Substitutions in a nanobody designed against XapR

The target is XapR, a bacterial DNA-binding transcriptional activator: MERVHRIDLKLLRYFLAVAEELHFGRAAARLNMSQPPLSIHVKELENQLGTPLFVRHSRSVALTHAGKILMEESRRLLFSANQAFAARGTDRTR

The starting binder is a nanobody, numbered sequentially along its chain: QVQLVESGGGLVQAGGSLRLSCAASRSIGIILLMGWYRQAPGKQRELVADITSDGSTQYADSVKGRFTIARDNAKNTAYLQMNSLKPEDTAVYYCNALPRSSTFSALWGQGTQVTVSS

The two are predicted to dock like this:
């Protein structure tokens, strides 16, 4: 049986913060964390998906097309996860 | 297993042209994004170009004006026209696709060698 890899919702929240701010420092501040671990988590998500989500220039951060697609889908996924938690099923994800 | 099948690579002199193509080995439904990355020896894989299902395109600065990406959505096939090739374009070119799926896992081709001689 082929195993389906699930996206960690924490990584999606980190990604979405960077995608909305287009600045790792501001995203880290918004998340009440330092920038290096945020950068590591975003790279972990990129590795899990198998594609880059950001283009990093010396002074700017931009979304790739994959990043723009995931930004739209992340909002939907996080909304659906919050609804599932509110429904209080016996099977919960962390 | 779905594979991306790449073709069109090879050896070409500087100033020449090549056209790469990439198709899924079987139908996999809607593909949200198709494109190419390339990797030269000792370097990291970098985005070359990609194109969304609605036709929005993106290019690396190093290839703008020389490369053109297109796709045929009915065939789930992407094409990369590479003009005015330079020796620095020498790399393995990997097709990449992002199918619509709850996992968002990208598909990758096995790669095709492009070599541009001076």

The site spans helices and loops of the target. The binder's CDR1 and CDR2 gather around target His65, Ala66 and Ile69, while CDR3 reaches Leu49, Thr51 and Glu73, and framework Trp108 hydrogen-bonds to the backbone of target Gly50. All structures and effects here come from comparing computed models, and none is measured. Each variant is built on and compared with the reference, the best design so far. Substitutions always refer to the binder.

1. L33N and T52F replace Leu33 in CDR1, which packs against target His65 and Ala66, and Thr52 in CDR2, which also touches His65. In this variant, the binder's predicted hold on the target is weaker. No reliable pose emerges. Asparagine may be too polar for this patch, or phenylalanine too bulky.

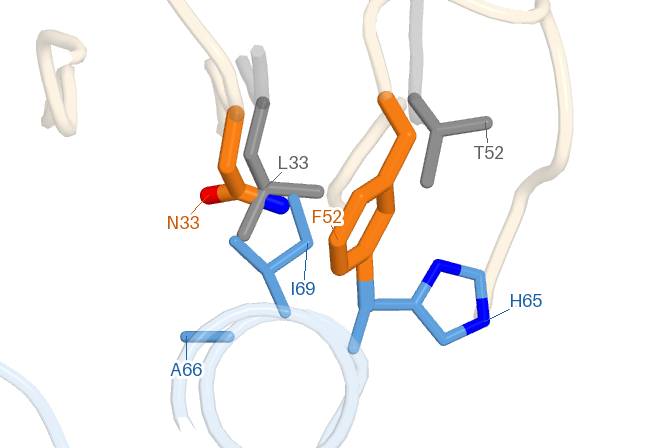
L33N and T52F near target His65, Ala66 and Ile69, with old side chains gray, new ones orange and target residues blue. Each close-up shows one of several predicted models, with close polar atoms joined by dashes; only those that persist from model to model count as bonds in the text.

2. L33Y changes the same leucine, while S56D replaces a CDR2 serine that hydrogen-bonds to target His65. Where both are made, modelled affinity slips. The binder's placement becomes uncertain, perhaps because tyrosine crowds the site or aspartate cannot reproduce the serine's bond.

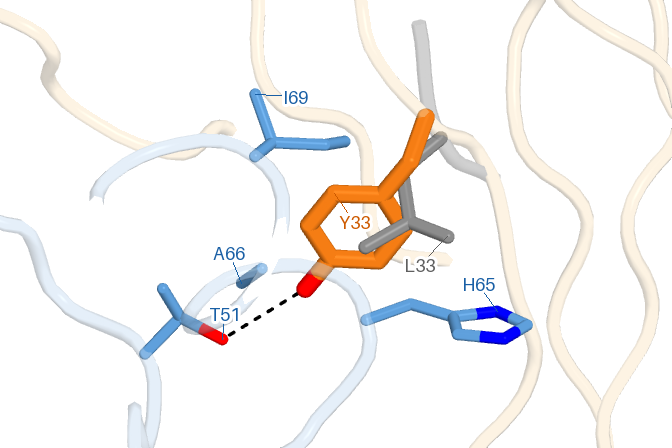
L33Y beside target Thr51, His65, Ala66 and Ile69.

3. D50P and S56N replace both CDR2 residues that hydrogen-bond to target His65. By the calculation, the pair appears to compromise binding. The model cannot settle on a complex. Proline lacks aspartate's hydrogen-bonding side chain and constrains the backbone, either of which could matter.

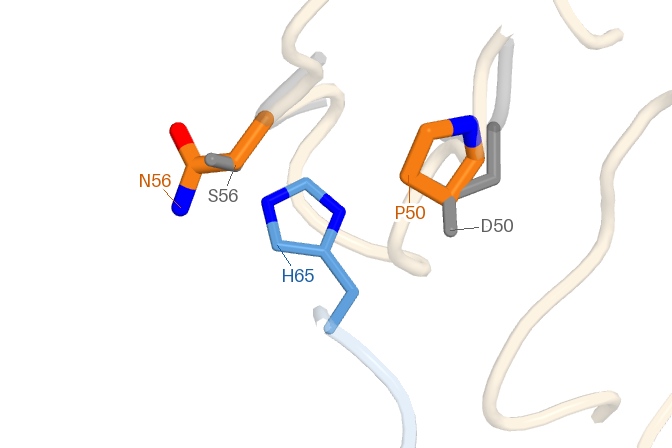
D50P and S56N near target His65, with the variant laid onto the reference pose.

4. L32G removes a CDR1 side chain resting on target Ile69, and S56N again changes the serine bonded to target His65. Should these be made, recognition is expected to deteriorate. The pose is unresolved. Glycine gives up hydrophobic packing, although the asparagine could also be responsible.

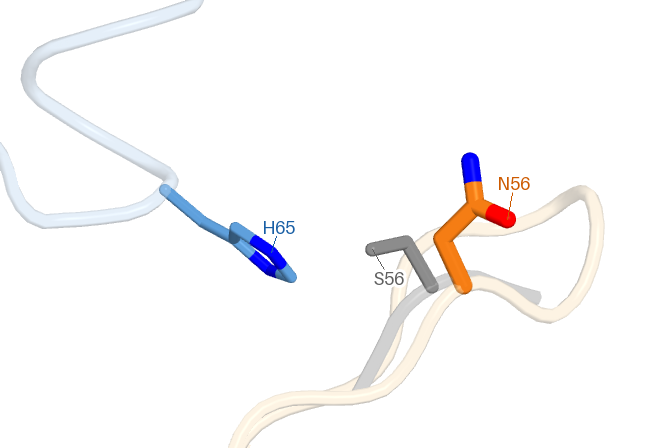
S56N beside target His65.

5. L32I reshapes the side chain on target Ile69, and T103D replaces a CDR3 threonine that grazes target His5, Ile7 and Leu49. The predicted hold is weaker in this variant. With no dependable pose, both isoleucine's different branching and the new charge near nonpolar residues remain possible causes.

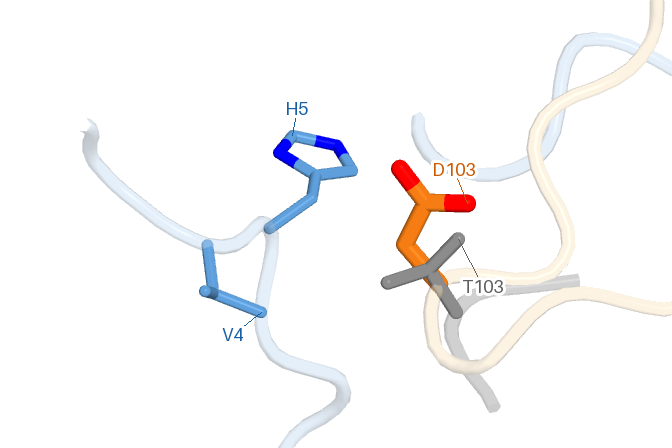
T103D near target Val4 and His5.

6. T103Q changes that same threonine, and S105Y replaces a CDR3 serine that just brushes target Leu49. With this pair, computed affinity climbs, and the variant becomes the reference. Gln103 makes no lasting contact and Tyr105 only skims Leu49, but binder Ala106 now packs against that leucine. The benefit may be indirect, through the way CDR3 sits.

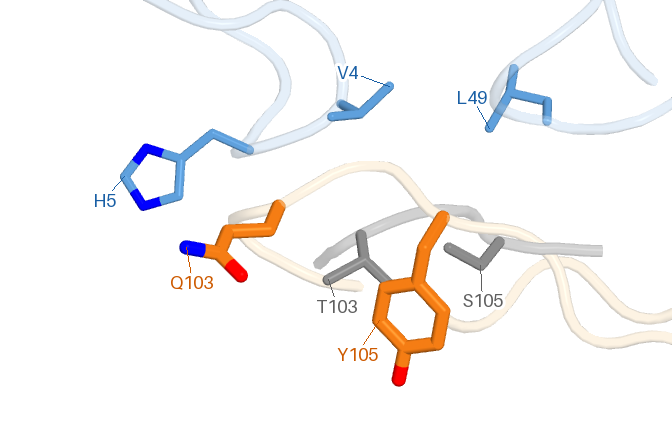
T103Q and S105Y near target Val4, His5 and Leu49.

7. L98I and A106F alter CDR3 residues that touch target Ala66 and Leu49, respectively. In the model, the pair appears to be neutral, so the reference stays. Ile98 adds contact with target Ile69, and Phe106 with target Thr51. There seems to be room here, but filling it brings no net gain.

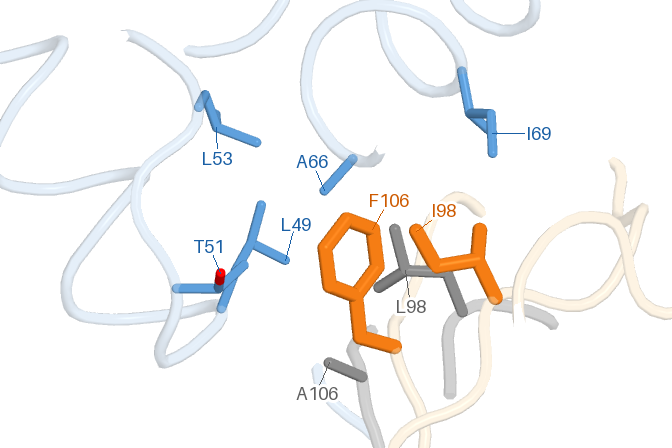
L98I and A106F among target Leu49, Thr51, Ala66 and Ile69.

8. L32Y replaces the leucine now lying against target Ile69 and Glu73, and A106P the alanine on target Leu49. Should both be made, predicted recognition will deteriorate. No convincing complex forms in the model. Tyrosine may be too large, and proline removes the backbone NH, a possible hydrogen-bond donor to the target.

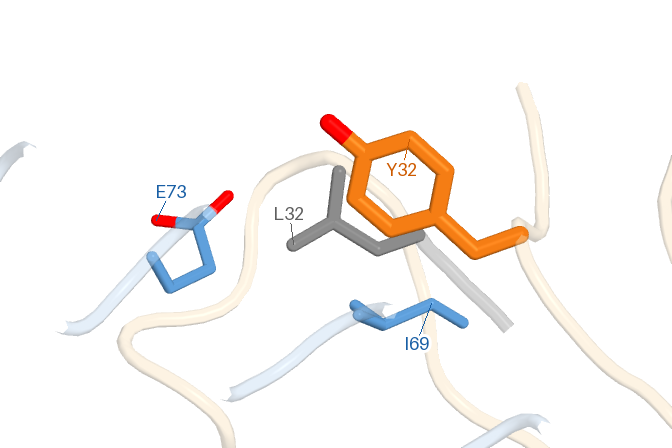
L32Y beside target Ile69 and Glu73.

9. Q58H changes a CDR2 glutamine packed on target His65. R100Q replaces a CDR3 arginine that forms a salt bridge with target Glu73 but also lies near the like charge of target Arg76. The variant's modelled hold is much weaker, and its placement is unclear. Losing the bridge could contribute, as could a poor fit for histidine.

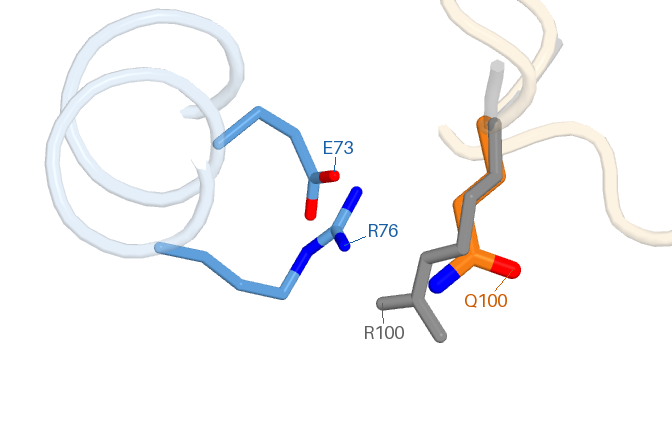
R100Q near target Glu73 and Arg76, with the variant laid onto the reference pose.

10. L33V shortens the leucine touching target His65, Ala66 and Ile69, while Q58I replaces the glutamine on His65. Where both are made, predicted affinity climbs sharply, giving a new reference. The pose shifts: Val33 touches only His65, and Ile58 packs on target Thr64 and His65. Binder Asp50 gains a hydrogen bond to the His65 backbone, Ala106 regains its backbone bond with target Leu49, and Phe104 reaches target Ile69. Among the losses are binder Tyr37's bond to target Thr51 and the Arg100 salt bridge, which is thus dispensable in this pose. The two branched, nonpolar side chains probably seat His65 better, though their contributions cannot be separated.

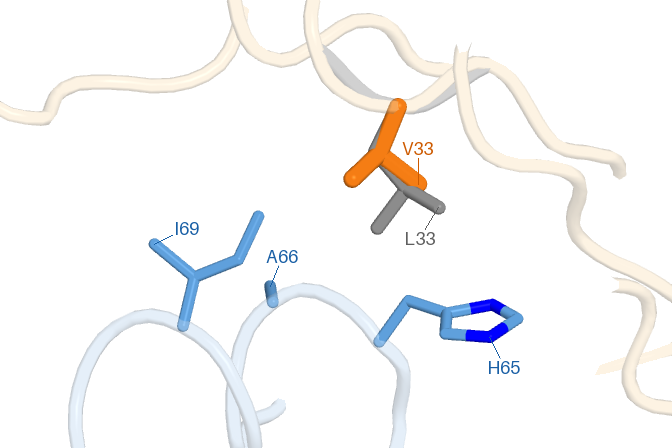
L33V near target His65, Ala66 and Ile69, with the old binder laid onto the new pose.

11. T52D replaces the threonine against target His65, and I58S the isoleucine on target Thr64 and His65. By the calculation, they appear to compromise binding severely. The model finds no trustworthy pose. Serine likely forfeits isoleucine's packing, and a second aspartate near binder Asp50 may be unfavorable.

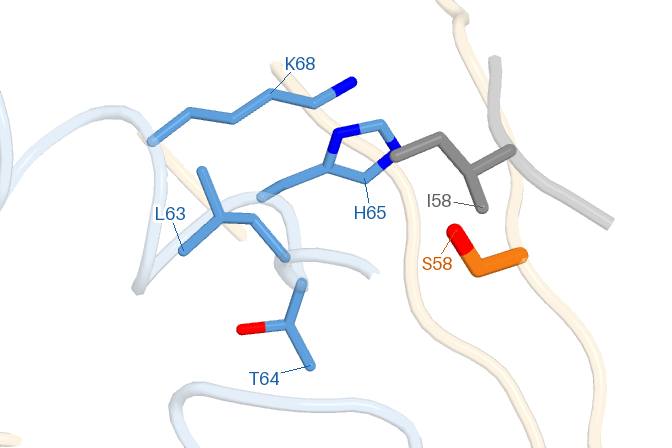
I58S near target Leu63, Thr64, His65 and Lys68.

12. L98Y enlarges the leucine on target Ala66, and Y105Q replaces the tyrosine now lying along target Gln48, Leu49 and Gly50. Should these be made, recognition is expected to continue about unaltered, and the reference stays. Tyr98 also reaches target Arg3 and Thr51, while Gln105 makes only glancing contacts. Binder Asn96 gains hydrogen bonds to target Gly50 and Thr51, but Phe104 leaves target Ile69 and Leu70. Gains and losses plausibly cancel.

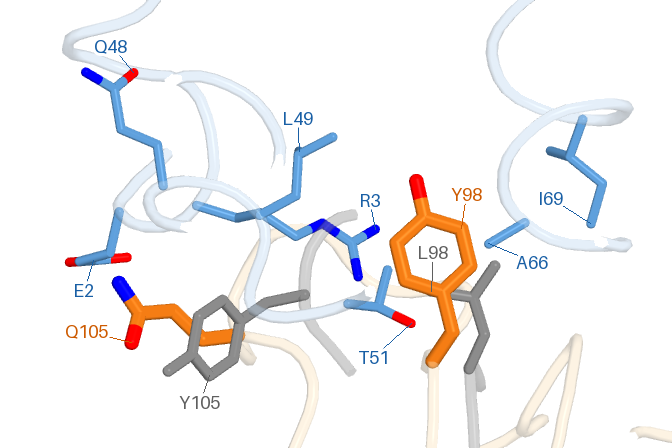
L98Y and Y105Q near target Arg3, Gln48, Leu49, Thr51 and Ala66.

13. Y105L changes the same tyrosine, and A106D replaces the alanine that packs on target Thr51 and shares a backbone bond with target Leu49. The predicted hold is far weaker in this variant, with no well-defined pose. Since variant 12 tolerates losing the tyrosine, a charge pressed against the target backbone is the likelier cause.

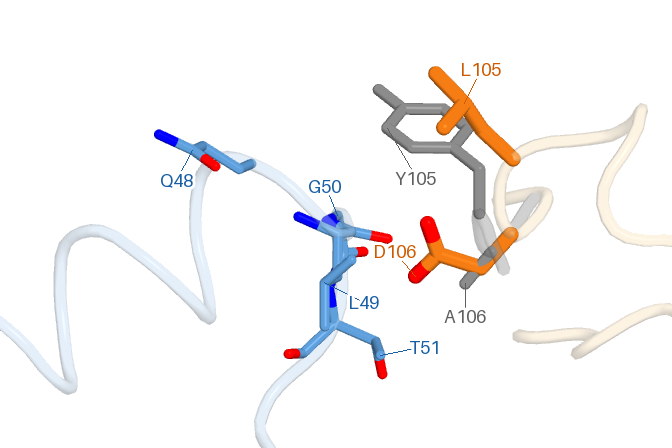
Y105L and A106D along target Gln48 to Thr51, with the variant laid onto the reference pose.

14. V33T and T52Q change two residues packed against target His65. Where both are made, computed affinity falls steeply. Both new side chains still touch His65, and binder Asn96 gains a bond to target Thr51, but Ser56 loses its bond to His65. Added polarity at 33 or added length at 52 may disturb the fit around the histidine.

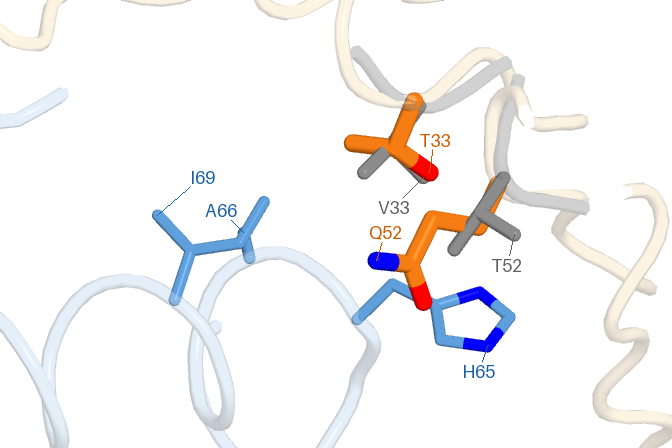
V33T and T52Q near target His65, Ala66 and Ile69.

15. L32M replaces the leucine on target Ile69, and D50I the aspartate that bonds to both the side chain and backbone of target His65. In the model, the pair appears to compromise binding badly. No pose can be assigned with confidence. Isoleucine's side chain can make neither bond, a likely cause, though methionine may also contribute.

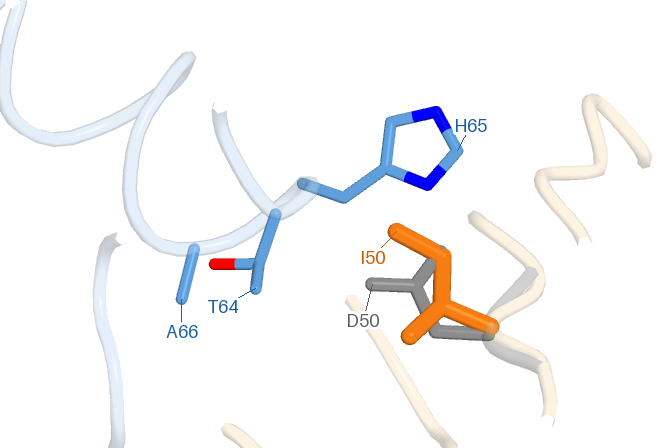
D50I near target Thr64, His65 and Ala66, with the variant laid onto the reference pose.

16. D50Y changes that aspartate again, while Y105F removes the hydroxyl from the ring along target Gln48 to Gly50. Should both be made, predicted recognition will deteriorate greatly. The docking is uncertain. Y105F is conservative, so suspicion falls on a bulky ring displacing the bonds to target His65.

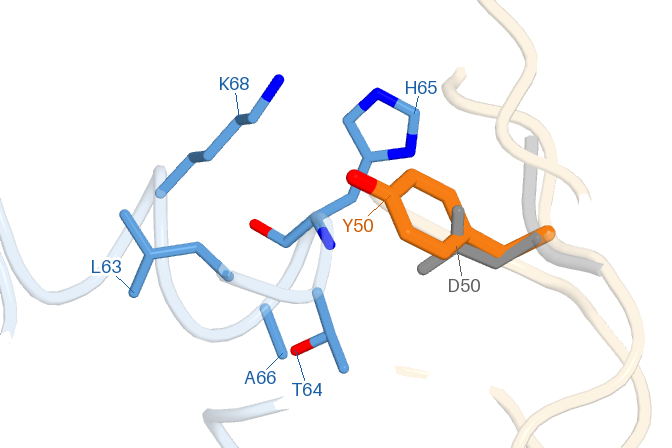
D50Y near target Thr64, His65 and Lys68, with the variant laid onto the reference pose.

17. I51Y replaces a CDR2 isoleucine that hardly meets target His65, and I58N the one packed on target Thr64 and His65. This variant's modelled hold is much weaker, and no clear pose results. Asparagine offers less nonpolar surface, while tyrosine at 51, a position that usually faces inward, may distort CDR2.

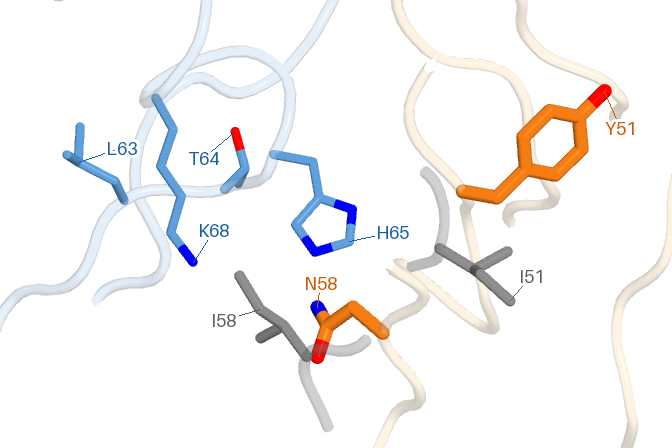
I51Y and I58N near target Leu63, Thr64, His65 and Lys68.

18. P99V replaces a CDR3 proline with no persistent target contact, and A106G trims the alanine that touches target Thr51 and bonds to the backbone of target Leu49. With these, predicted affinity climbs, and the variant becomes the reference. Val99 stays off the target, and Gly106 keeps the backbone bond. Binder Asn96 now packs on Thr51 and hydrogen-bonds to it and to the target Gly50 backbone, while Phe104 leaves target Leu49 and Leu70. A more flexible CDR3 may allow this rearrangement.

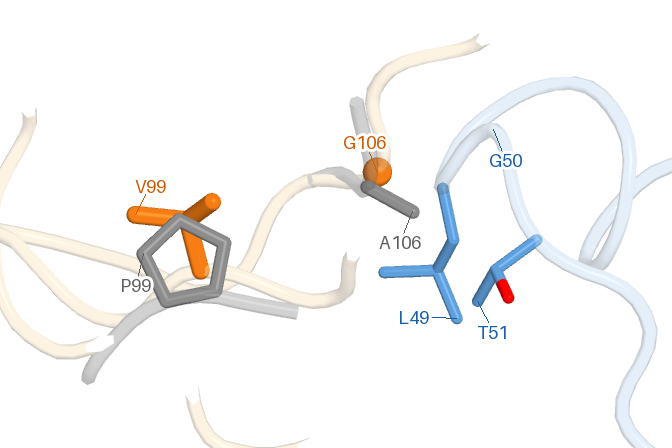
P99V and A106G, with target Leu49, Gly50 and Thr51.

19. D50F replaces the aspartate bonded twice to target His65, and I58S the isoleucine on target Thr64 and His65. By the calculation, they appear to compromise binding heavily. The binder adopts a different pose, with Phe50 on target Pro52 and Ala66 and Ser58 making no stable contact. Losing two grips on His65 probably explains the move.

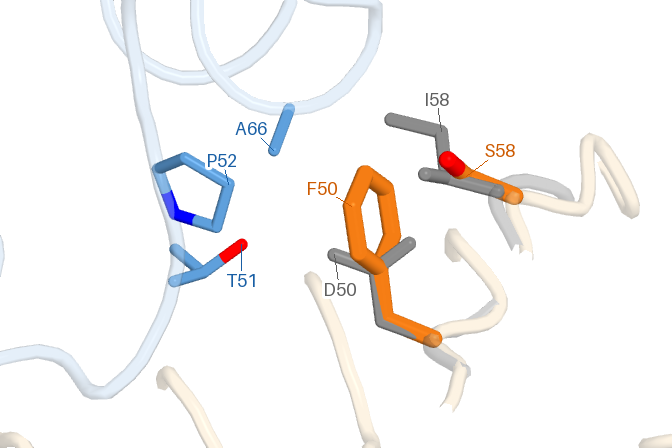
D50F and I58S, with target Thr51, Pro52 and Ala66 and the old binder laid onto the new pose.

The best design is variant 18, which carries L33V, Q58I, P99V, T103Q, S105Y and A106G and is predicted to bind far better than the start: QVQLVESGGGLVQAGGSLRLSCAASRSIGIILVMGWYRQAPGKQRELVADITSDGSTIYADSVKGRFTIARDNAKNTAYLQMNSLKPEDTAVYYCNALVRSSQFYGLWGQGTQVTVSS

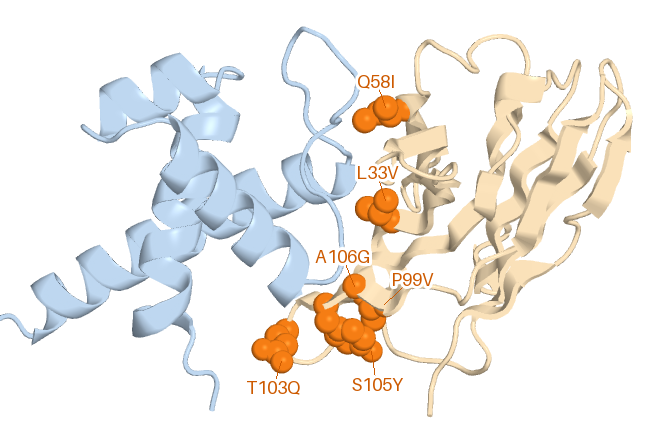
The final complex, with the target pale blue, the binder pale orange and the substituted side chains as orange spheres.

Because every substitution comes paired, the lessons for single positions are inferences. The predictions favor, above all, a close fit around target His65: hydrogen bonds from binder Asp50 and Ser56, compact packing from Val33 and Thr52, and a nonpolar Ile58 that also covers target Thr64. Beside this, binder Leu32, Leu98 and Phe104 supply hydrophobic cover for target Ile69. Along target Leu49 to Thr51, the models favor hydrogen bonds from binder Asn96, Trp108 and the backbone of Gly106.

Positions 98 and 105 tolerate some variety, and extra contacts alone do not ensure a predicted gain. The models argue against replacing binder Leu32, Asp50, Thr52 or Ser56, against polar side chains at 33 and 58, and against proline or aspartate at 106.